# Substitutions in a minibinder against a Butyricicoccus spore coat protein

A lone tyrosine stands among the largely aliphatic side chains of a helical site on the target, a spore coat protein from Butyricicoccus pullicaecorum. A 94-residue minibinder against this site was varied in rounds, each starting from the best design so far, the parent. All structures and binding outcomes came from prediction, and none was measured.

Target sequence, possibly a single domain: MDYALYDKVQAELGMIADVYGKECKNIIDSACNDPVMRDALLDLTKATQNALNQLAGCISESLIASSK

Starting binder: SSKLFEVFGFILNGYDKPLSEIYELLIKEMGEEEAYDALSNAIRQFGVEKIFNNFEKMLERLKKYFSKEEYEKLLKEIKEGKKKWKKELYKISQ

This is the structural model for those sequences.
Amino acid sequence: MDYALYDKVQAELGMIADVYGKECKNIIDSACNDPVMRDALLDLTKATQNALNQLAGCISESLIASSK
Amino acid sequence: SSKLFEVFGFILNGYDKPLSEIYELLIKEMGEEEAYDALSNAIRQFGVEKIFNNFEKMLERLKKYFSKEEYEKLLKEIKEGKKKWKKELYKISQ
Repeated sequence: MDYALYDKVQAELGMIADVYGKECKNIIDSACNDPVMRDALLDLTKATQNALNQLAGCISESLIASSK
Repeated sequence: SSKLFEVFGFILNGYDKPLSEIYELLIKEMGEEEAYDALSNAIRQFGVEKIFNNFEKMLERLKKYFSKEEYEKLLKEIKEGKKKWKKELYKISQ
């Protein structure tokens, strides 16, 4: 049974998505002074993080299906 | 502006790093063949369009802030990324 692997993969994928979001936010904060442009780029960053988290869910479902 | 173009490009191109790290993790935990199958199945189920549709939508929202040349280059990069990921999915489905 692969519950430990599942938990490990979920935790690590979540951290990878968080690091990506933090890196993008840091670049946006340092490079964009226009609030309209900054808000749009932060929205894009959040949507991309959500997409990475959704992909992590799909990977986890694939892992469970394969192990059974 | 050139700053916006650089930041948008960073976000668009930086997506590959999380995917590479995910793939390396899966290889470590289950081996290359199984990792490839799991990631490929997940991409097929997830649908590549969600990621690149978000980039296209945001590019259109910010269109007035880009020169014609910047807009066209970013749009090309988004379409090429979508094609790359569809190619990987097609290889697996064969």

## Round 1: F to N at position 8

F8, in the binder's first helix, rested against target L44. With asparagine there, predicted affinity decreased. No reliable pose emerged, probably because a small amide could not replace the ring against leucine.

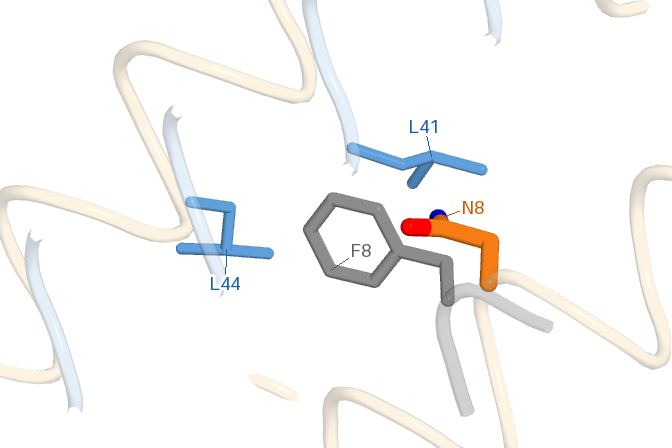
F to N at position 8 beside target L41 and L44, with the old side chain gray, the new orange and target residues blue. Throughout, dashed lines are the polar contacts of just the one model drawn; some don't hold up in repeat predictions, and the text doesn't count them.

## Round 2: E to K at position 29, R to E at position 61

Binder E29 touched target L5 and formed a salt bridge with K8, while binder R61 touched target A40 and paired with D43. Were both charges reversed, binding would be severely compromised, the prediction indicated. The binder could not be placed confidently. Repulsion may have replaced both bridges, but neither substitution was tested alone.

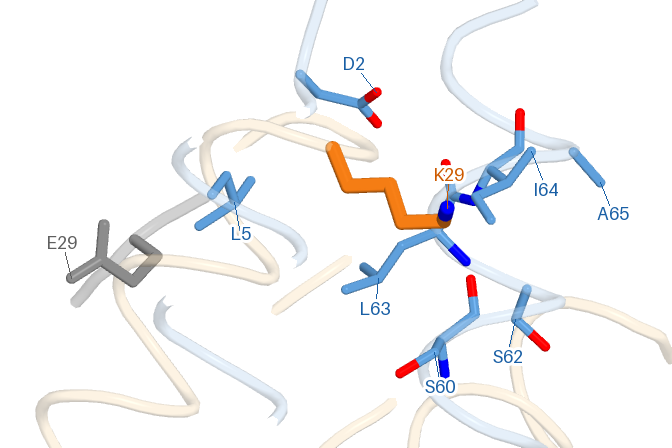
E to K at position 29, overlaid on the parent's pose, near target D2, L5 and L63.

## Round 3: L to V at position 19

Binder L19 lay against target L52. Modelled binding with valine held, and the parent was kept. V19 only grazed target L52 and L55, suggesting that close packing here was dispensable.

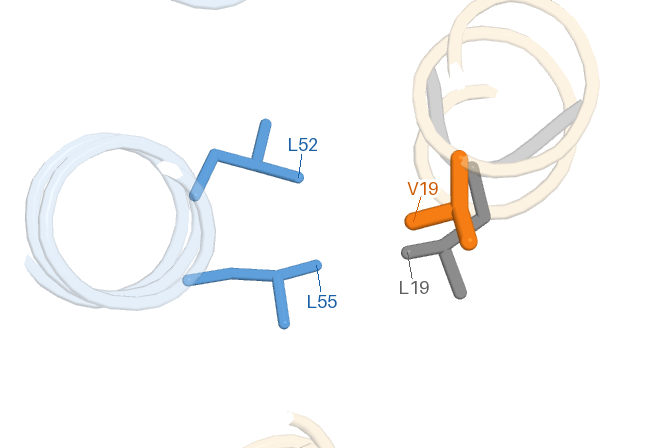
L to V at position 19, with target L52 and L55.

## Round 4: L to K at position 25, Q to F at position 45

The binder was changed at L25, which contacted target E12, and at second-helix Q45, which brushed target C58 and E61. What followed was a large predicted impairment. Without a dependable pose, contacts could not explain it.

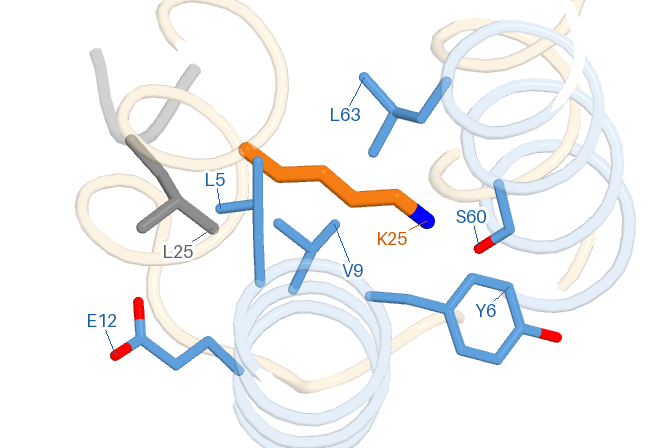
L to K at position 25, overlaid on the parent's pose, near target V9 and E12.

## Round 5: E to F at position 29, L to D at position 62

Binder E29 met target L5 and K8, and third-helix L62 covered target A40. With both substituted, predicted affinity fell sharply. The pose became uncertain, plausibly through losing the K8 salt bridge, placing a charge against nonpolar surface, or both.

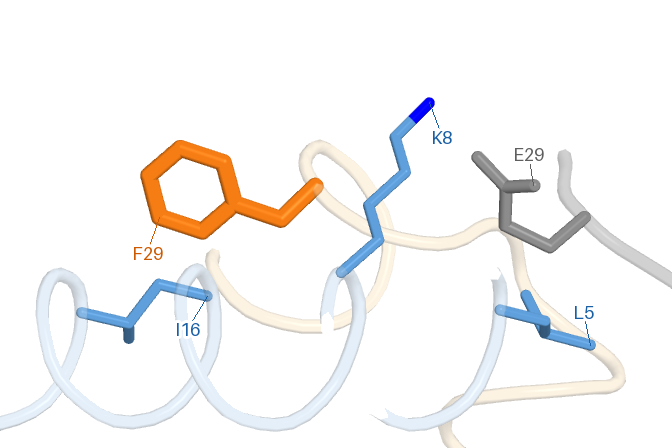
E to F at position 29, overlaid on the parent's pose, near target L5 and K8.

## Round 6: Y to F at position 15, A to V at position 38

Binder Y15 sat against target T48 and L52, while second-helix A38 scarcely reached target S62 and L63. The pair was predicted to improve binding and was carried forward. F15 kept the same partners, and V38 settled against target I59, S62 and L63. Fuller packing may have helped, although the two contributions were not separated.

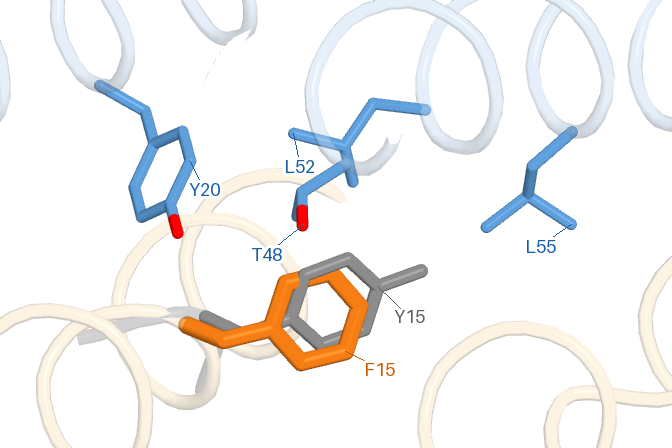
Y to F at position 15, with target Y20, T48 and L52.

## Round 7: Y to F at position 65

Binder Y65, in the third helix, leaned on target M37. Computed binding with phenylalanine held, so the parent stayed. F65 retained that contact, implying that the hydroxyl added little.

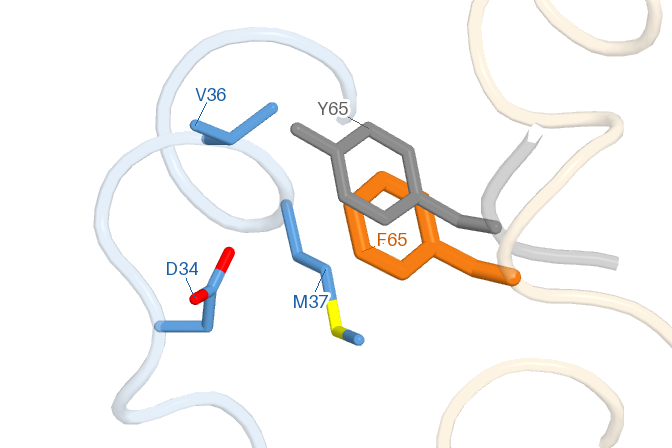
Y to F at position 65, with target D34, V36 and M37.

## Round 8: L to N at position 19

Binder L19, now only skimming target L52 and L55, became asparagine. The predicted consequence was weaker binding. N19 skimmed the same leucines. Since valine had been tolerated, polarity or asparagine's poor fit to helices probably mattered more than size.

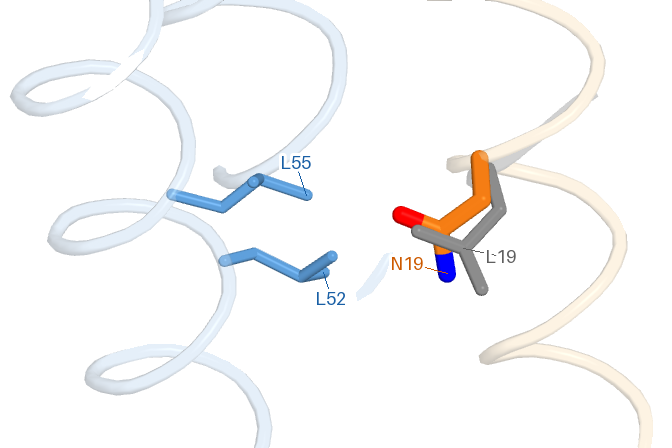
L to N at position 19, with target L52 and L55.

## Round 9: Q to E at position 45

Binder Q45 now rested on target C58. With glutamate, expected affinity stayed put, and so did the parent. E45 lost that contact and lay near the like-charged target E61, perhaps exposed enough for solvent to soften the repulsion.

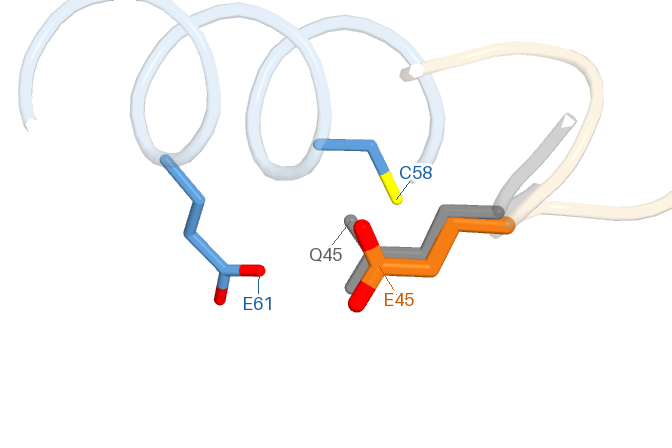
Q to E at position 45, with target C58 and E61.

## Round 10: I to Y at position 43

Binder I43, in the second helix, made glancing contact with target L55. Modelling indicated that tyrosine would improve binding, and this variant became the parent. Y43 had no consistent target partner, so the contacts left the gain unexplained.

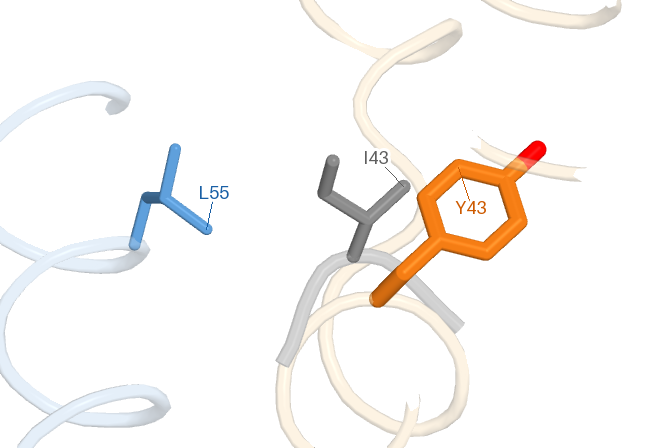
I to Y at position 43, with target L55.

## Round 11: Y to F at position 65

Binder Y65 still touched target M37. Predicted binding with phenylalanine was about level, and the substitution was not adopted. F65 also reached target V36, apparently to little benefit.

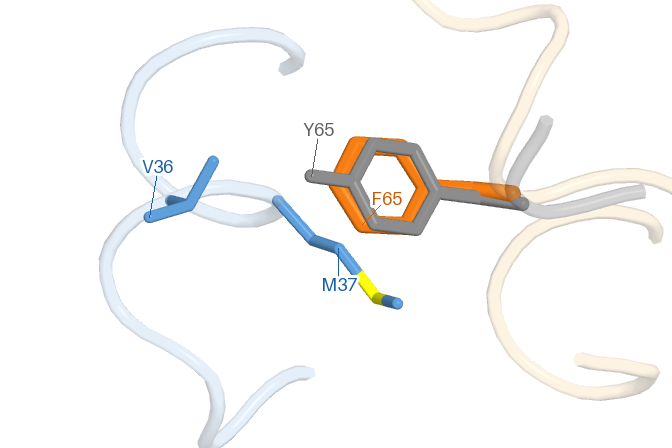
Y to F at position 65, with target V36 and M37.

## Round 12: A to L at position 42

Binder A42, tucked against target C58 and I59, was enlarged to leucine. Severe impairment of computed binding followed. No trustworthy pose remained, suggesting that the helices approached too closely here to admit a bulky side chain.

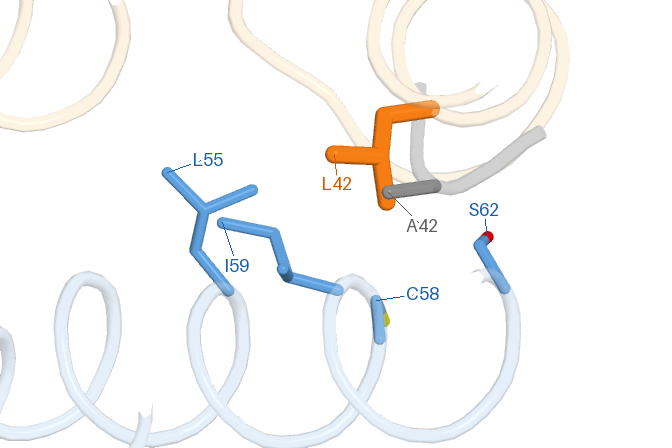
A to L at position 42, with target L55, C58, I59 and S62.

## Round 13: F to E at position 15

Binder F15 contacted target Y20, T48 and L52. On substitution with glutamate, predicted affinity decreased. E15 merely brushed target Y20 and T48. This uncharged patch presumably suited either aromatic ring better than a carboxylate, which is costly to strip of water.

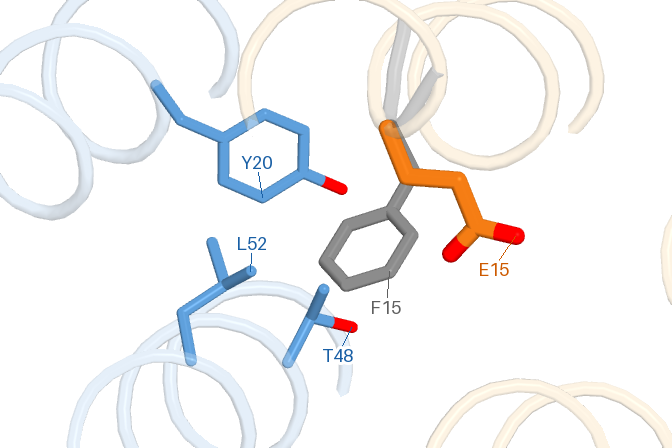
F to E at position 15, with target Y20, T48 and L52.

## Round 14: I to Y at position 22

Binder I22, in the first helix, met target L13 and I16. Tyrosine was predicted to improve binding and entered the parent. Y22 kept both contacts, added target L52, L55 and I59, and hydrogen-bonded to the L52 backbone. The longer side chain seemed to bridge two target helices while satisfying its hydroxyl.

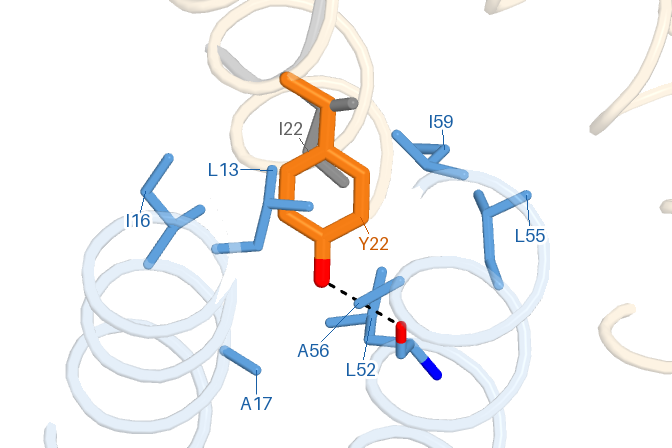
I to Y at position 22, with target L13, I16, L52, L55 and I59.

## Round 15: L to G at position 25, E to K at position 34

Binder L25 lay across target E12 and L13, whereas binder E34 hardly reached target S66. Modelled binding with both substitutions worsened greatly. Neither new residue kept a stable target contact. Glycine probably removed packing and loosened the first helix, though the charge reversal may have contributed.

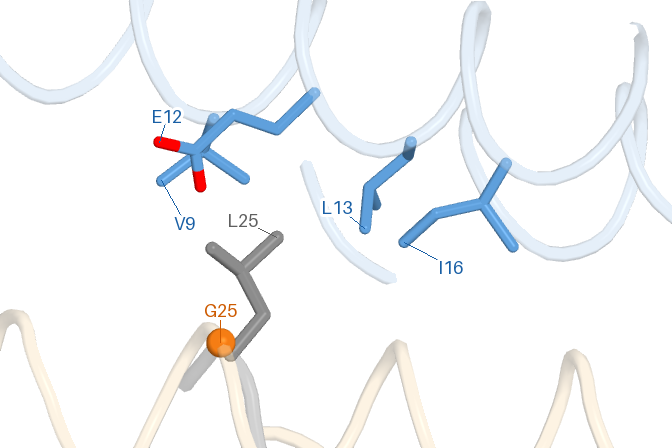
L to G at position 25, with target V9, E12, L13 and I16.

## Round 16: Y to F at position 65

Binder Y65, now against both target V36 and M37, was changed to phenylalanine. No net effect on binding was predicted, and tyrosine stayed. F65 preserved both contacts, again suggesting that the ring sufficed.

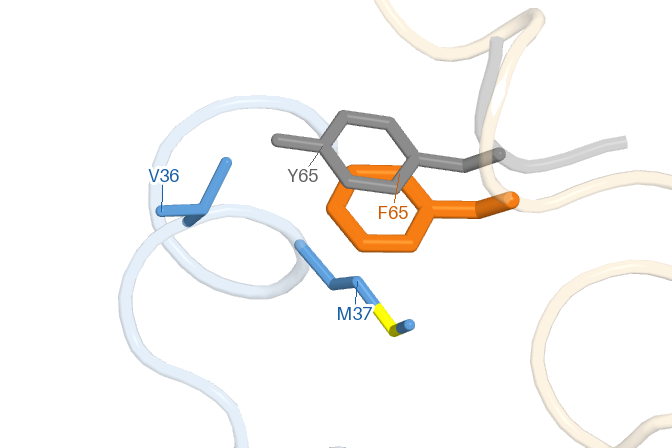
Y to F at position 65, with target V36 and M37.

## Round 17: L to F at position 39

Binder L39, in the second helix, adjoined target I59. With phenylalanine, predicted affinity increased, and the substitution was retained. F39 kept the same partner, but binder Y22 gained contact with target A56 and a hydrogen bond to the target L13 backbone. Better seating of Y22 may have outweighed the contacts that binder F15 and F46 lost with target L52 and C58, respectively.

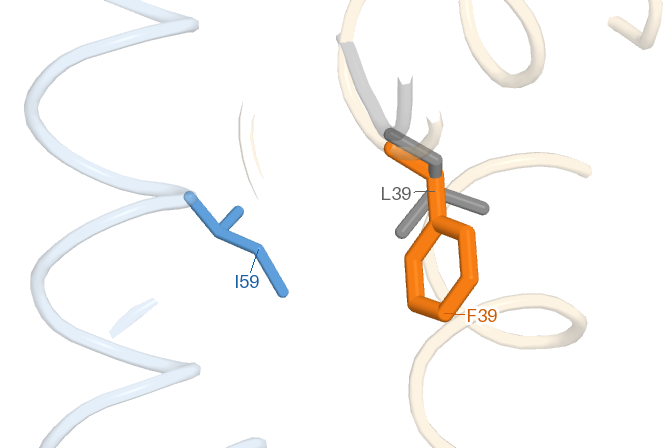
L to F at position 39, with target I59.

## Round 18: Y to W at position 22, D to E at position 37

Binder Y22 nestled among nonpolar residues, bonded to the backbones of target L13 and L52, while binder D37 grazed target S62. If both were substituted, the model indicated, binding would be badly compromised. W22 kept the packing partners and the L13 bond but lost the L52 bond, and E37 still grazed target S62. Binder F8 and L25 also parted from target L41 and L13, respectively. The bulkier indole may have shifted the first helix, although its effect was not isolated.

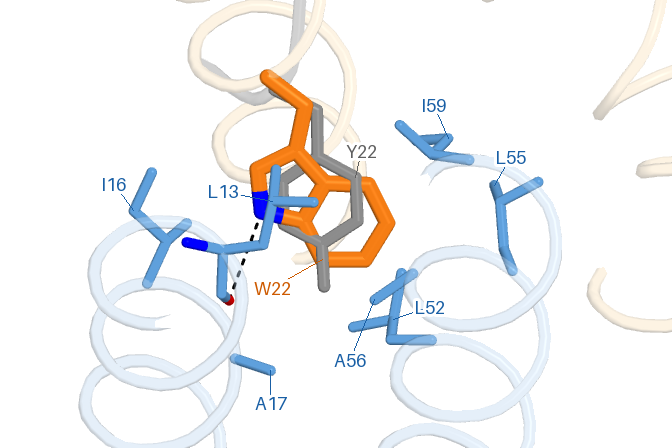
Y to W at position 22, with target L13, I16, L52 and I59.

## The resulting design and the target's preferences

The best design came from round 17 and was predicted to bind far better than the start. It carried Y to F at position 15, I to Y at 22, A to V at 38, L to F at 39 and I to Y at 43.

Final binder: SSKLFEVFGFILNGFDKPLSEYYELLIKEMGEEEAYDVFSNAYRQFGVEKIFNNFEKMLERLKKYFSKEEYEKLLKEIKEGKKKWKKELYKISQ

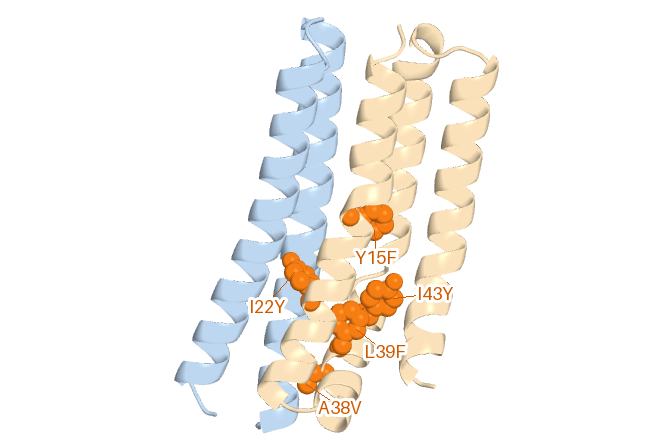
The final complex, with the target pale blue, the binder pale orange and substituted side chains as orange spheres.

The predictions favored a broad hydrophobic face, with binder Y22 reaching the backbones of target L13 and L52. In the binder's first helix, they preferred aromatic rings at 8 and 15 and a nonpolar residue at 19. Binder L4, V7, F10 and I11 extended that face, as did F46, F55 and M58 on other helices, but none was varied. In the second helix, they favored a small residue at 42, phenylalanine at 39, tyrosine at 43 and, jointly with F15, valine at 38. Position 65 accepted either ring, and 45 either glutamine or glutamate.

They disfavored asparagine at binder positions 8 and 19, negative charge at 15 and bulk at 42. On the weaker evidence of paired substitutions, they also argued against tryptophan at 22, giving up the leucines at 25 and 62, and reversing the charges facing target K8 and D43.